Biochemist: The target is acyl-ACP--UDP-N-acetylglucosamine O-acyltransferase from Lachnospiraceae.

Target sequence: MKKYELIREISNMCRGEMESNITEIETDNLDVYMKEHISKAASCEKTVLDNGCVTYDVITNGLKEKYTFSEI

Starting minibinder: NLPLTKRRRRRLRRLLIQIILTANEREFAIQNQKDPKVREEKVRRKERQIVELMMKIMEVLRRAENGEPPTEEEEEEEEEEQ

In silico complex, binder last:
Amino acid sequence: MKKYELIREISNMCRGEMESNITEIETDNLDVYMKEHISKAASCEKTVLDNGCVTYDVITNGLKEKYTFSEI
Amino acid sequence: NLPLTKRRRRRLRRLLIQIILTANEREFAIQNQKDPKVREEKVRRKERQIVELMMKIMEVLRRAENGEPPTEEEEEEEEEEQ
Repeated sequence: MKKYELIREISNMCRGEMESNITEIETDNLDVYMKEHISKAASCEKTVLDNGCVTYDVITNGLKEKYTFSEI
Repeated sequence: NLPLTKRRRRRLRRLLIQIILTANEREFAIQNQKDPKVREEKVRRKERQIVELMMKIMEVLRRAENGEPPTEEEEEEEEEEQ
């Protein structure tokens, strides 16, 4: 199990609103974590950043979410 | 030179991240909120939140410099998400 700091950003362009939160999670596999926590209908794009953080860009029912994981 | 405990370093990091996220929310409203009254209210609220977070950072540093113990607020914020 590895610990991650998760930053989640939820954007609604039509309403001009964004919300963010920070949590800690533990998982052996980020891809498994994401499959368990997003809708199967969502599109999801993974990016590994130069600093080692992993981001997932998720689109569900017209909302955009960005999940950024930093290993603790 | 100000050595920090693991708990205080963790709290400071979280406060700094919260400032960045709040600034991003402020900028998002500036660029995307079309109602000027709603936009102005949200921008001012986010600016106040940033100031409040900066004051919390300064208080953590002040207590660390003086050798004072962490406050209950420091412990509560570690457990609660924004």

Structural biologist: All structures and binding effects here are predicted rather than measured, and could be mistaken.

Biochemist: Is K42L+E68L in the binder bad news for binding?

Structural biologist: No, it's predicted to be good news, and this becomes the working design. On the binder's second helix, K42 only grazes target G16 and E17, whereas leucine rests against E17, perhaps using the nonpolar part of that glutamate. Binder loop position 68 makes no lasting contact either way, so L42 is the likelier contributor, though the swaps aren't separated.

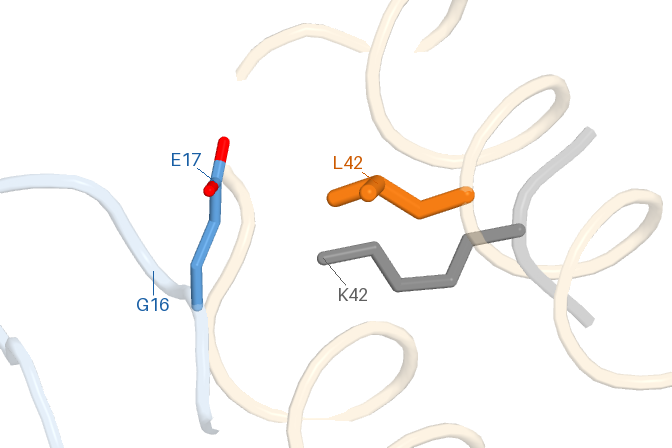
K42L beside target G16 and E17, with the old side chain gray, the new one orange and target residues blue. The close-ups each come from a single predicted structure, whose polar contacts are dashed; only those that persist from model to model count as bonds in the text.

Biochemist: Is E25K+R45Q predicted to improve on the working design?

Structural biologist: No, it's roughly equal, so neither swap is kept. E25, on the binder's first helix, lies against target M18 and E19 and hydrogen-bonds to S20, including its backbone. Lysine keeps the packing and a bond to S20 but loses the backbone bond. Binder L42 also loses its packing against target E17, while position 45 stays uninvolved.

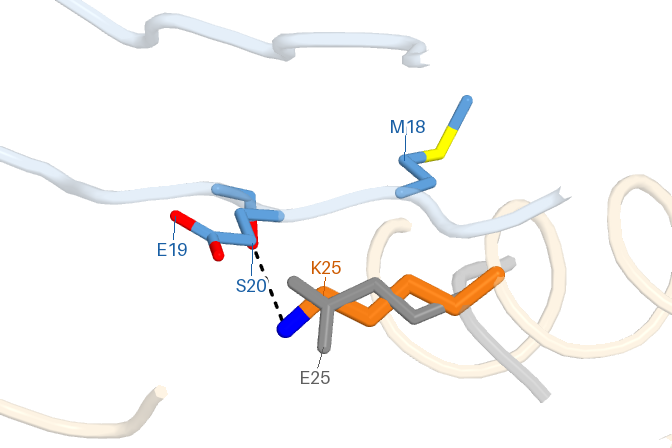
E25K beside target M18, E19 and S20.

Biochemist: Would the L21H+N32M+E79R candidate lose grip on the target?

Structural biologist: Yes, its predicted grip loosens sharply. Binder L21 normally nestles against target I7, E9 and S20, and binder N32 against target M13; binder E79 has no regular partner. The candidate can't be placed reliably, so its contacts are unknown. Polar histidine may suit leucine's partly hydrophobic site poorly.

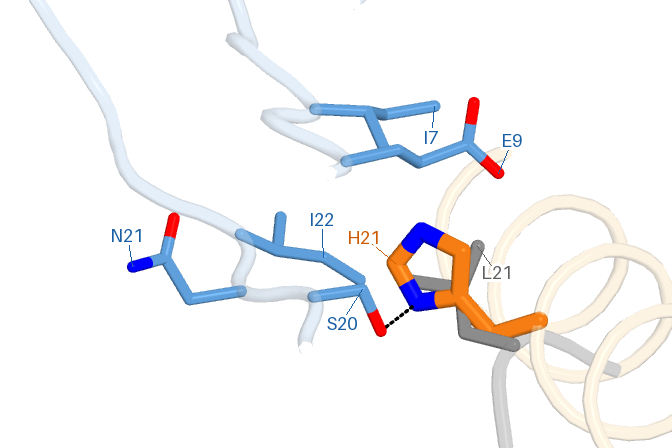
L21H among target I7, E9, S20 and I22.

Biochemist: Does R13Y+N32K+E81Y bind more tightly than the working design?

Structural biologist: No, far less tightly in the prediction, with no trustworthy pose. Tyrosine can't reproduce binder R13's salt bridge to target E5, and N32K puts a charge where asparagine meets target M13. Either could hurt. E81, on the binder's third helix, has no steady contact to lose.

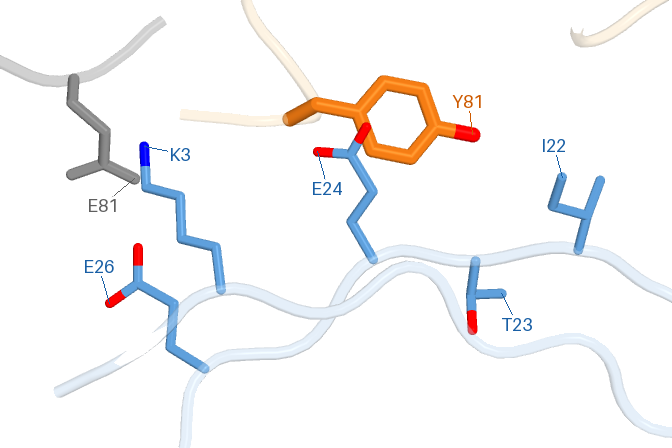
E81Y, overlaid on the earlier design's pose, near target I22, T23 and E24.

Biochemist: What's your verdict on L42K+K56Q+L68E?

Structural biologist: Unfavourable; predicted binding goes down. This undoes both retained swaps and adds K56Q. Binder position 42 goes from packing against target E17 to merely brushing E17 and M18, while binder positions 56 and 68 remain unengaged. That supports a role for L42 without isolating it.

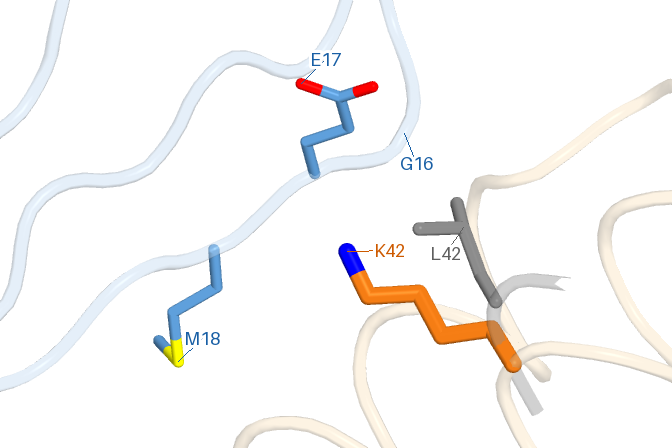
L42K beside target G16, E17 and M18.

Biochemist: Is E79A+E81A bad news for binding?

Structural biologist: No, it's predicted to be neither good nor bad, and the working design stands. Neither third-helix glutamate holds the target, and of the alanines only A81 skims it, at I22, T23 and E24. Removing these charges appears to gain little.

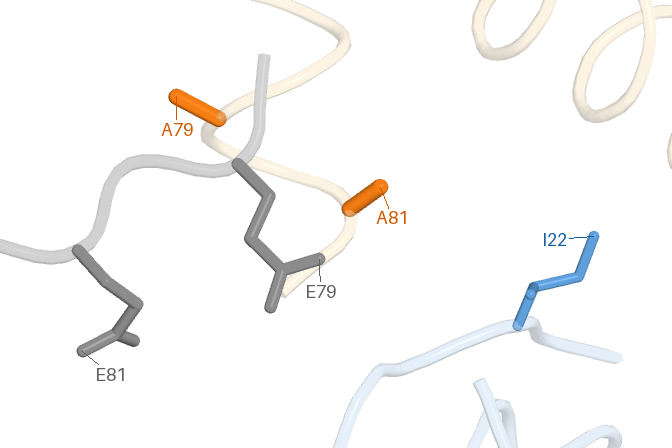
E81A+E79A with target I22, the old binder overlaid on the new pose.

Biochemist: Is R10W+F28V+A29T expected to be an improvement?

Structural biologist: No, a large step backward. Binder F28 spreads across target S11, M13, G16, E17 and M18, but the smaller valine reaches only M18. R10W gives up a salt bridge to target E24, and binder N32 shifts from target M13 to G16. Binder position 29 grazes G16 either way. Losing the broad aromatic surface probably matters, though the salt bridge may too.

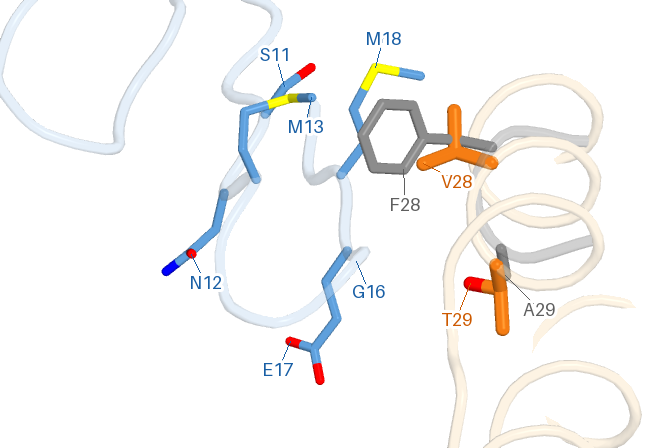
F28V+A29T facing target S11, M13, G16, E17 and M18.

Biochemist: Would E25D+L42V lose grip?

Structural biologist: No, its modelled grip stays about the same, and it isn't adopted. Aspartate preserves the hydrogen bonds to target S20, though close to negatively charged E19, and valine hardly reaches target E17. Binder Q18 gains contacts with target S20 and N21, while binder L21, F28 and N32 lose some packing and R10 nears the like charge of target K3. Gains and losses may cancel.

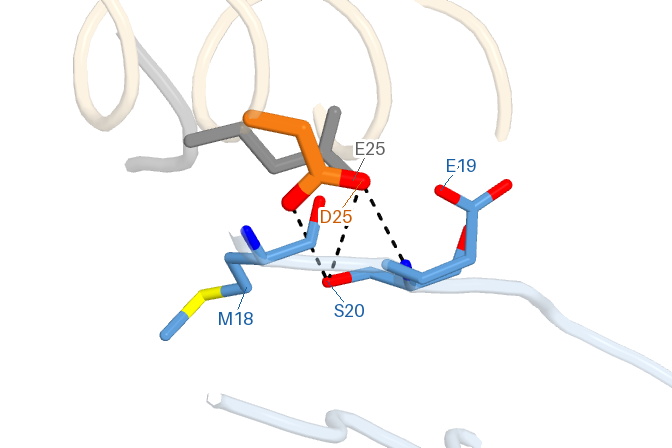
E25D beside target M18, E19 and S20.

Biochemist: Does E25M+Q33T+E80W bind more tightly?

Structural biologist: No, it's predicted to bind much less tightly, and no dependable pose emerges. Methionine can't replace binder E25's hydrogen bonds to target S20. In the binder's loop, threonine may be too short to reach the backbone of target R15 as Q33 does. Binder E80 has no stable contact beforehand.

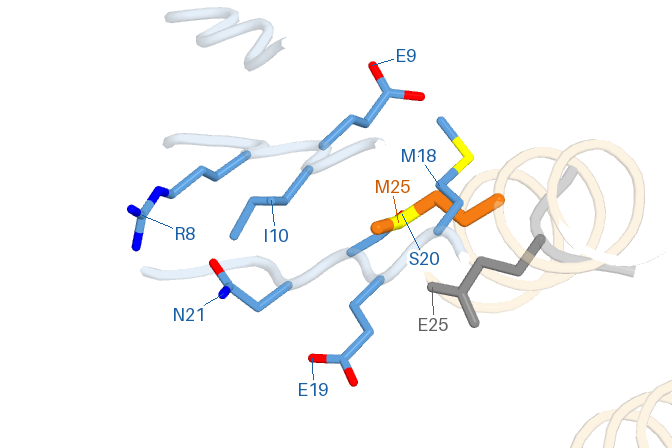
E25M, overlaid on the earlier design's pose, near target M18, E19 and S20.

Biochemist: How would you judge Q18M+E25N+L42R?

Structural biologist: Very unfavourable; computed binding falls steeply. Binder N25 keeps a hydrogen bond to target S20, but its backbone partner becomes target M18 and it stops packing against E19. Yet the new methionine settles against target I22, and the arginine forms a salt bridge with target E17. These plausible contacts don't explain so large a loss.

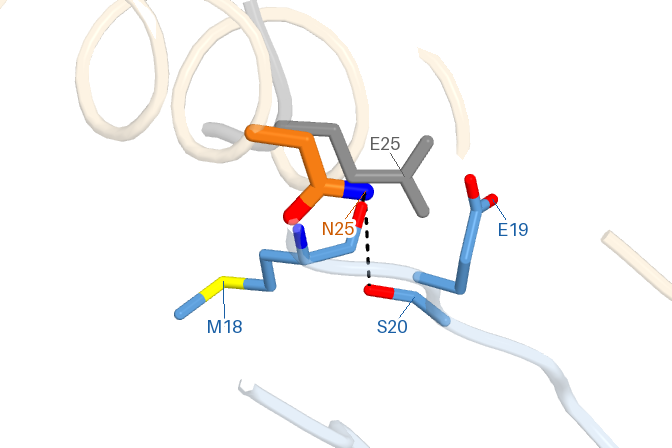
E25N beside target M18, E19 and S20.

Biochemist: Is L42Q+K46Y bad news?

Structural biologist: Yes, very bad news for predicted binding. On the second helix, polar glutamine replaces the leucine lying against target E17, and bulky tyrosine replaces a lysine that just brushes target M18. Lost packing or crowding could be responsible, but there is no reliable pose to settle it.

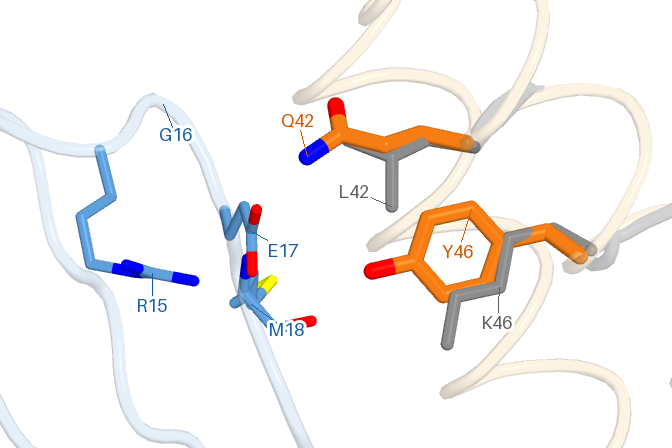
L42Q+K46Y, overlaid on the earlier design's pose, near target R15, G16, E17 and M18.

Biochemist: Is E25R+L42Y predicted to improve on the working design?

Structural biologist: No, it's a step backward. Arginine retains the hydrogen bonds to target S20 but no longer leans on E19. Tyrosine trades leucine's packing against target E17 for a hydrogen bond to the backbone of target M18. That bond may not repay the lost packing.

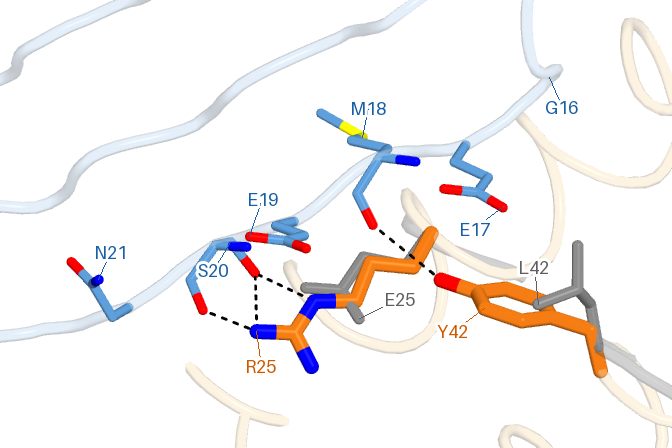
E25R+L42Y along target G16 through N21.

Biochemist: Would L21F+E25H lose grip?

Structural biologist: Yes, its grip is expected to loosen greatly. Phenylalanine meets target I7, E9 and S20 just as leucine does, though its ring may fit less comfortably. Histidine loses the hydrogen bonds to target S20 and bonds to the backbone of target M18 instead. The E25N candidate shows a similar backbone switch, which makes it a suspect, but neither swap appears alone.

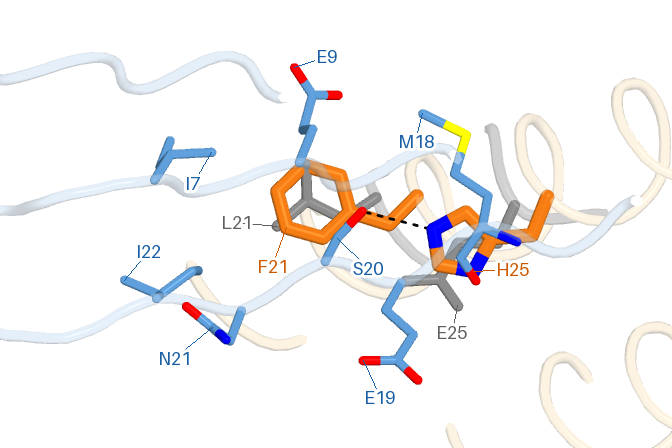
E25H+L21F near target I7, E9, M18, E19 and S20.

Biochemist: Does R8D+E65A+E81L bind more tightly?

Structural biologist: Yes, more tightly by prediction, and all three swaps enter the working design. Unlike the glutamate, binder L81 packs against target I22, and its backbone hydrogen-bonds to that of target E24. Binder positions 8 and 65 stay out of contact. Since alanine at 81 only skims this strand, a larger aliphatic side chain plausibly helps anchor the third helix, although the other swaps could contribute.

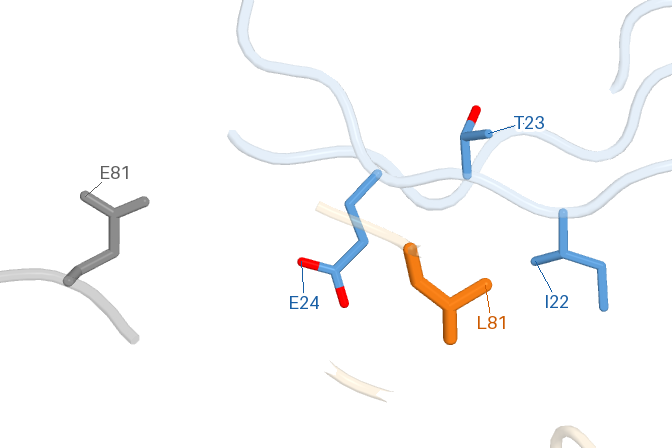
E81L beside target I22, T23 and E24, the old binder overlaid on the new pose.

Biochemist: What verdict does L21S+E25R+F28L get?

Structural biologist: Strongly unfavourable; predicted binding drops, leaving no convincing pose. Three central first-helix residues change together. Serine offers little to cover target I7 and I22, arginine reverses the charge beside target S20, and leucine lacks the ring that spans target M13 and M18. Reduced hydrophobic coverage is a likely cause.

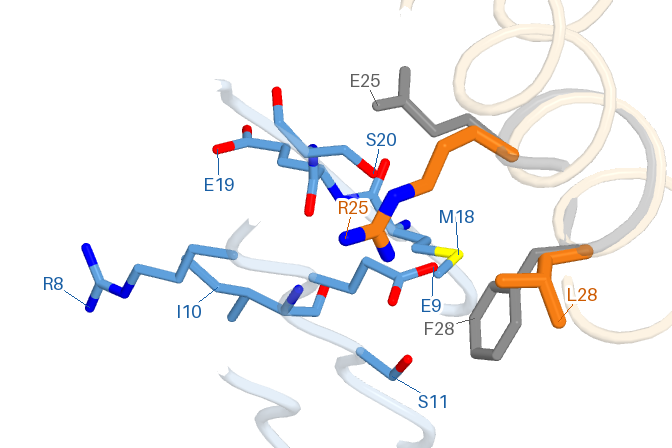
E25R+F28L, overlaid on the earlier design's pose, near target S11, M18, E19 and S20.

Biochemist: Is Q18M+Q49K bad news for binding?

Structural biologist: No, the prediction is good news, and both swaps join the working design. Binder position 18 only grazes target I22 before and after, and position 49, on the second helix, has no lasting contact. The contacts don't explain this gain. Q18M also appears in the much poorer candidate with E25N+L42R, so its company evidently matters.

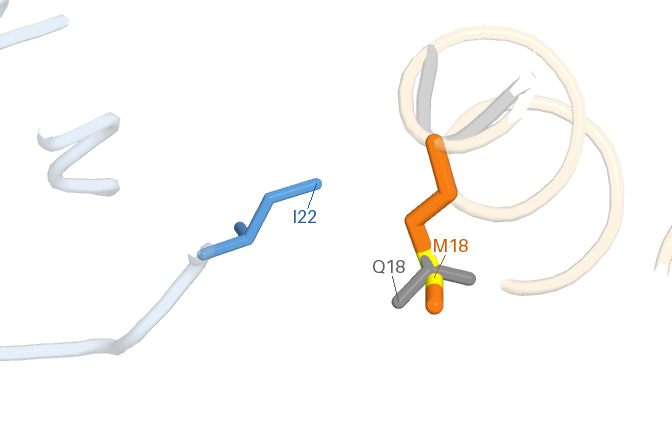
Q18M beside target I22.

Biochemist: Is V51A+E73Q+E80A expected to be an improvement?

Structural biologist: No, it's roughly equal, so the working design is unchanged. Binder position 51 on the second helix and positions 73 and 80 on the third don't engage the target with either set of side chains, which fits the flat result.

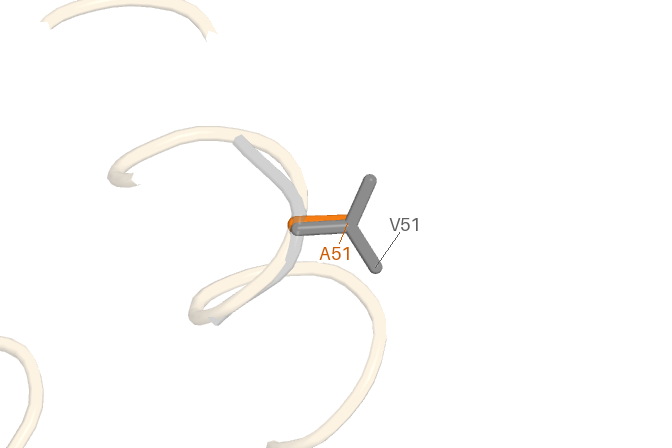
V51A, with no target residue near enough to be drawn.

Biochemist: Which design comes out best overall?

Structural biologist: The one carrying R8D+Q18M+K42L+Q49K+E65A+E68L+E81L. It is predicted to bind far better than the start, with a confidently modelled interface.

Final sequence: NLPLTKRDRRRLRRLLIMIILTANEREFAIQNQKDPKVREELVRRKERKIVELMMKIMEVLRRAANGLPPTEEEEEEEEELQ

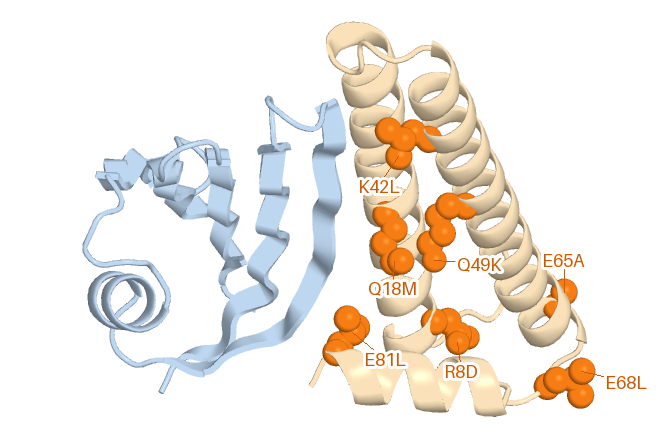
The final complex, with the target pale blue, the binder pale orange and side chains that differ from the start as orange spheres.

Biochemist: What does this target want from a binder?

Structural biologist: The predictions favor a helix laying hydrophobic side chains across the target's strands: binder I17 against target I22, leucine at 21 against target I7 and I22, and a broad aromatic ring at 28 spanning target M13 and M18. Binder position 25 seems to need hydrogen bonding to target S20 more than a particular charge, since candidates with aspartate or lysine break even, though that bond alone guarantees nothing.

Around this core, they favor positive partners for the target's glutamates: binder R13 and R14 for target E5, R14 also for target E24, and binder K46 for target E19. Binder N32 rests on target M13, while binder Q33 and Q82 hydrogen-bond to the target's R15 backbone and E24 respectively. Leucines at binder positions 42 and 81 extend the packing to target E17 and I22.

The predictions argue against polar or aromatic replacements at binder position 21, shrinking F28, giving up the arginine salt bridges, or trading L42's packing for a polar contact. Because every candidate combines swaps, each of these preferences remains an inference.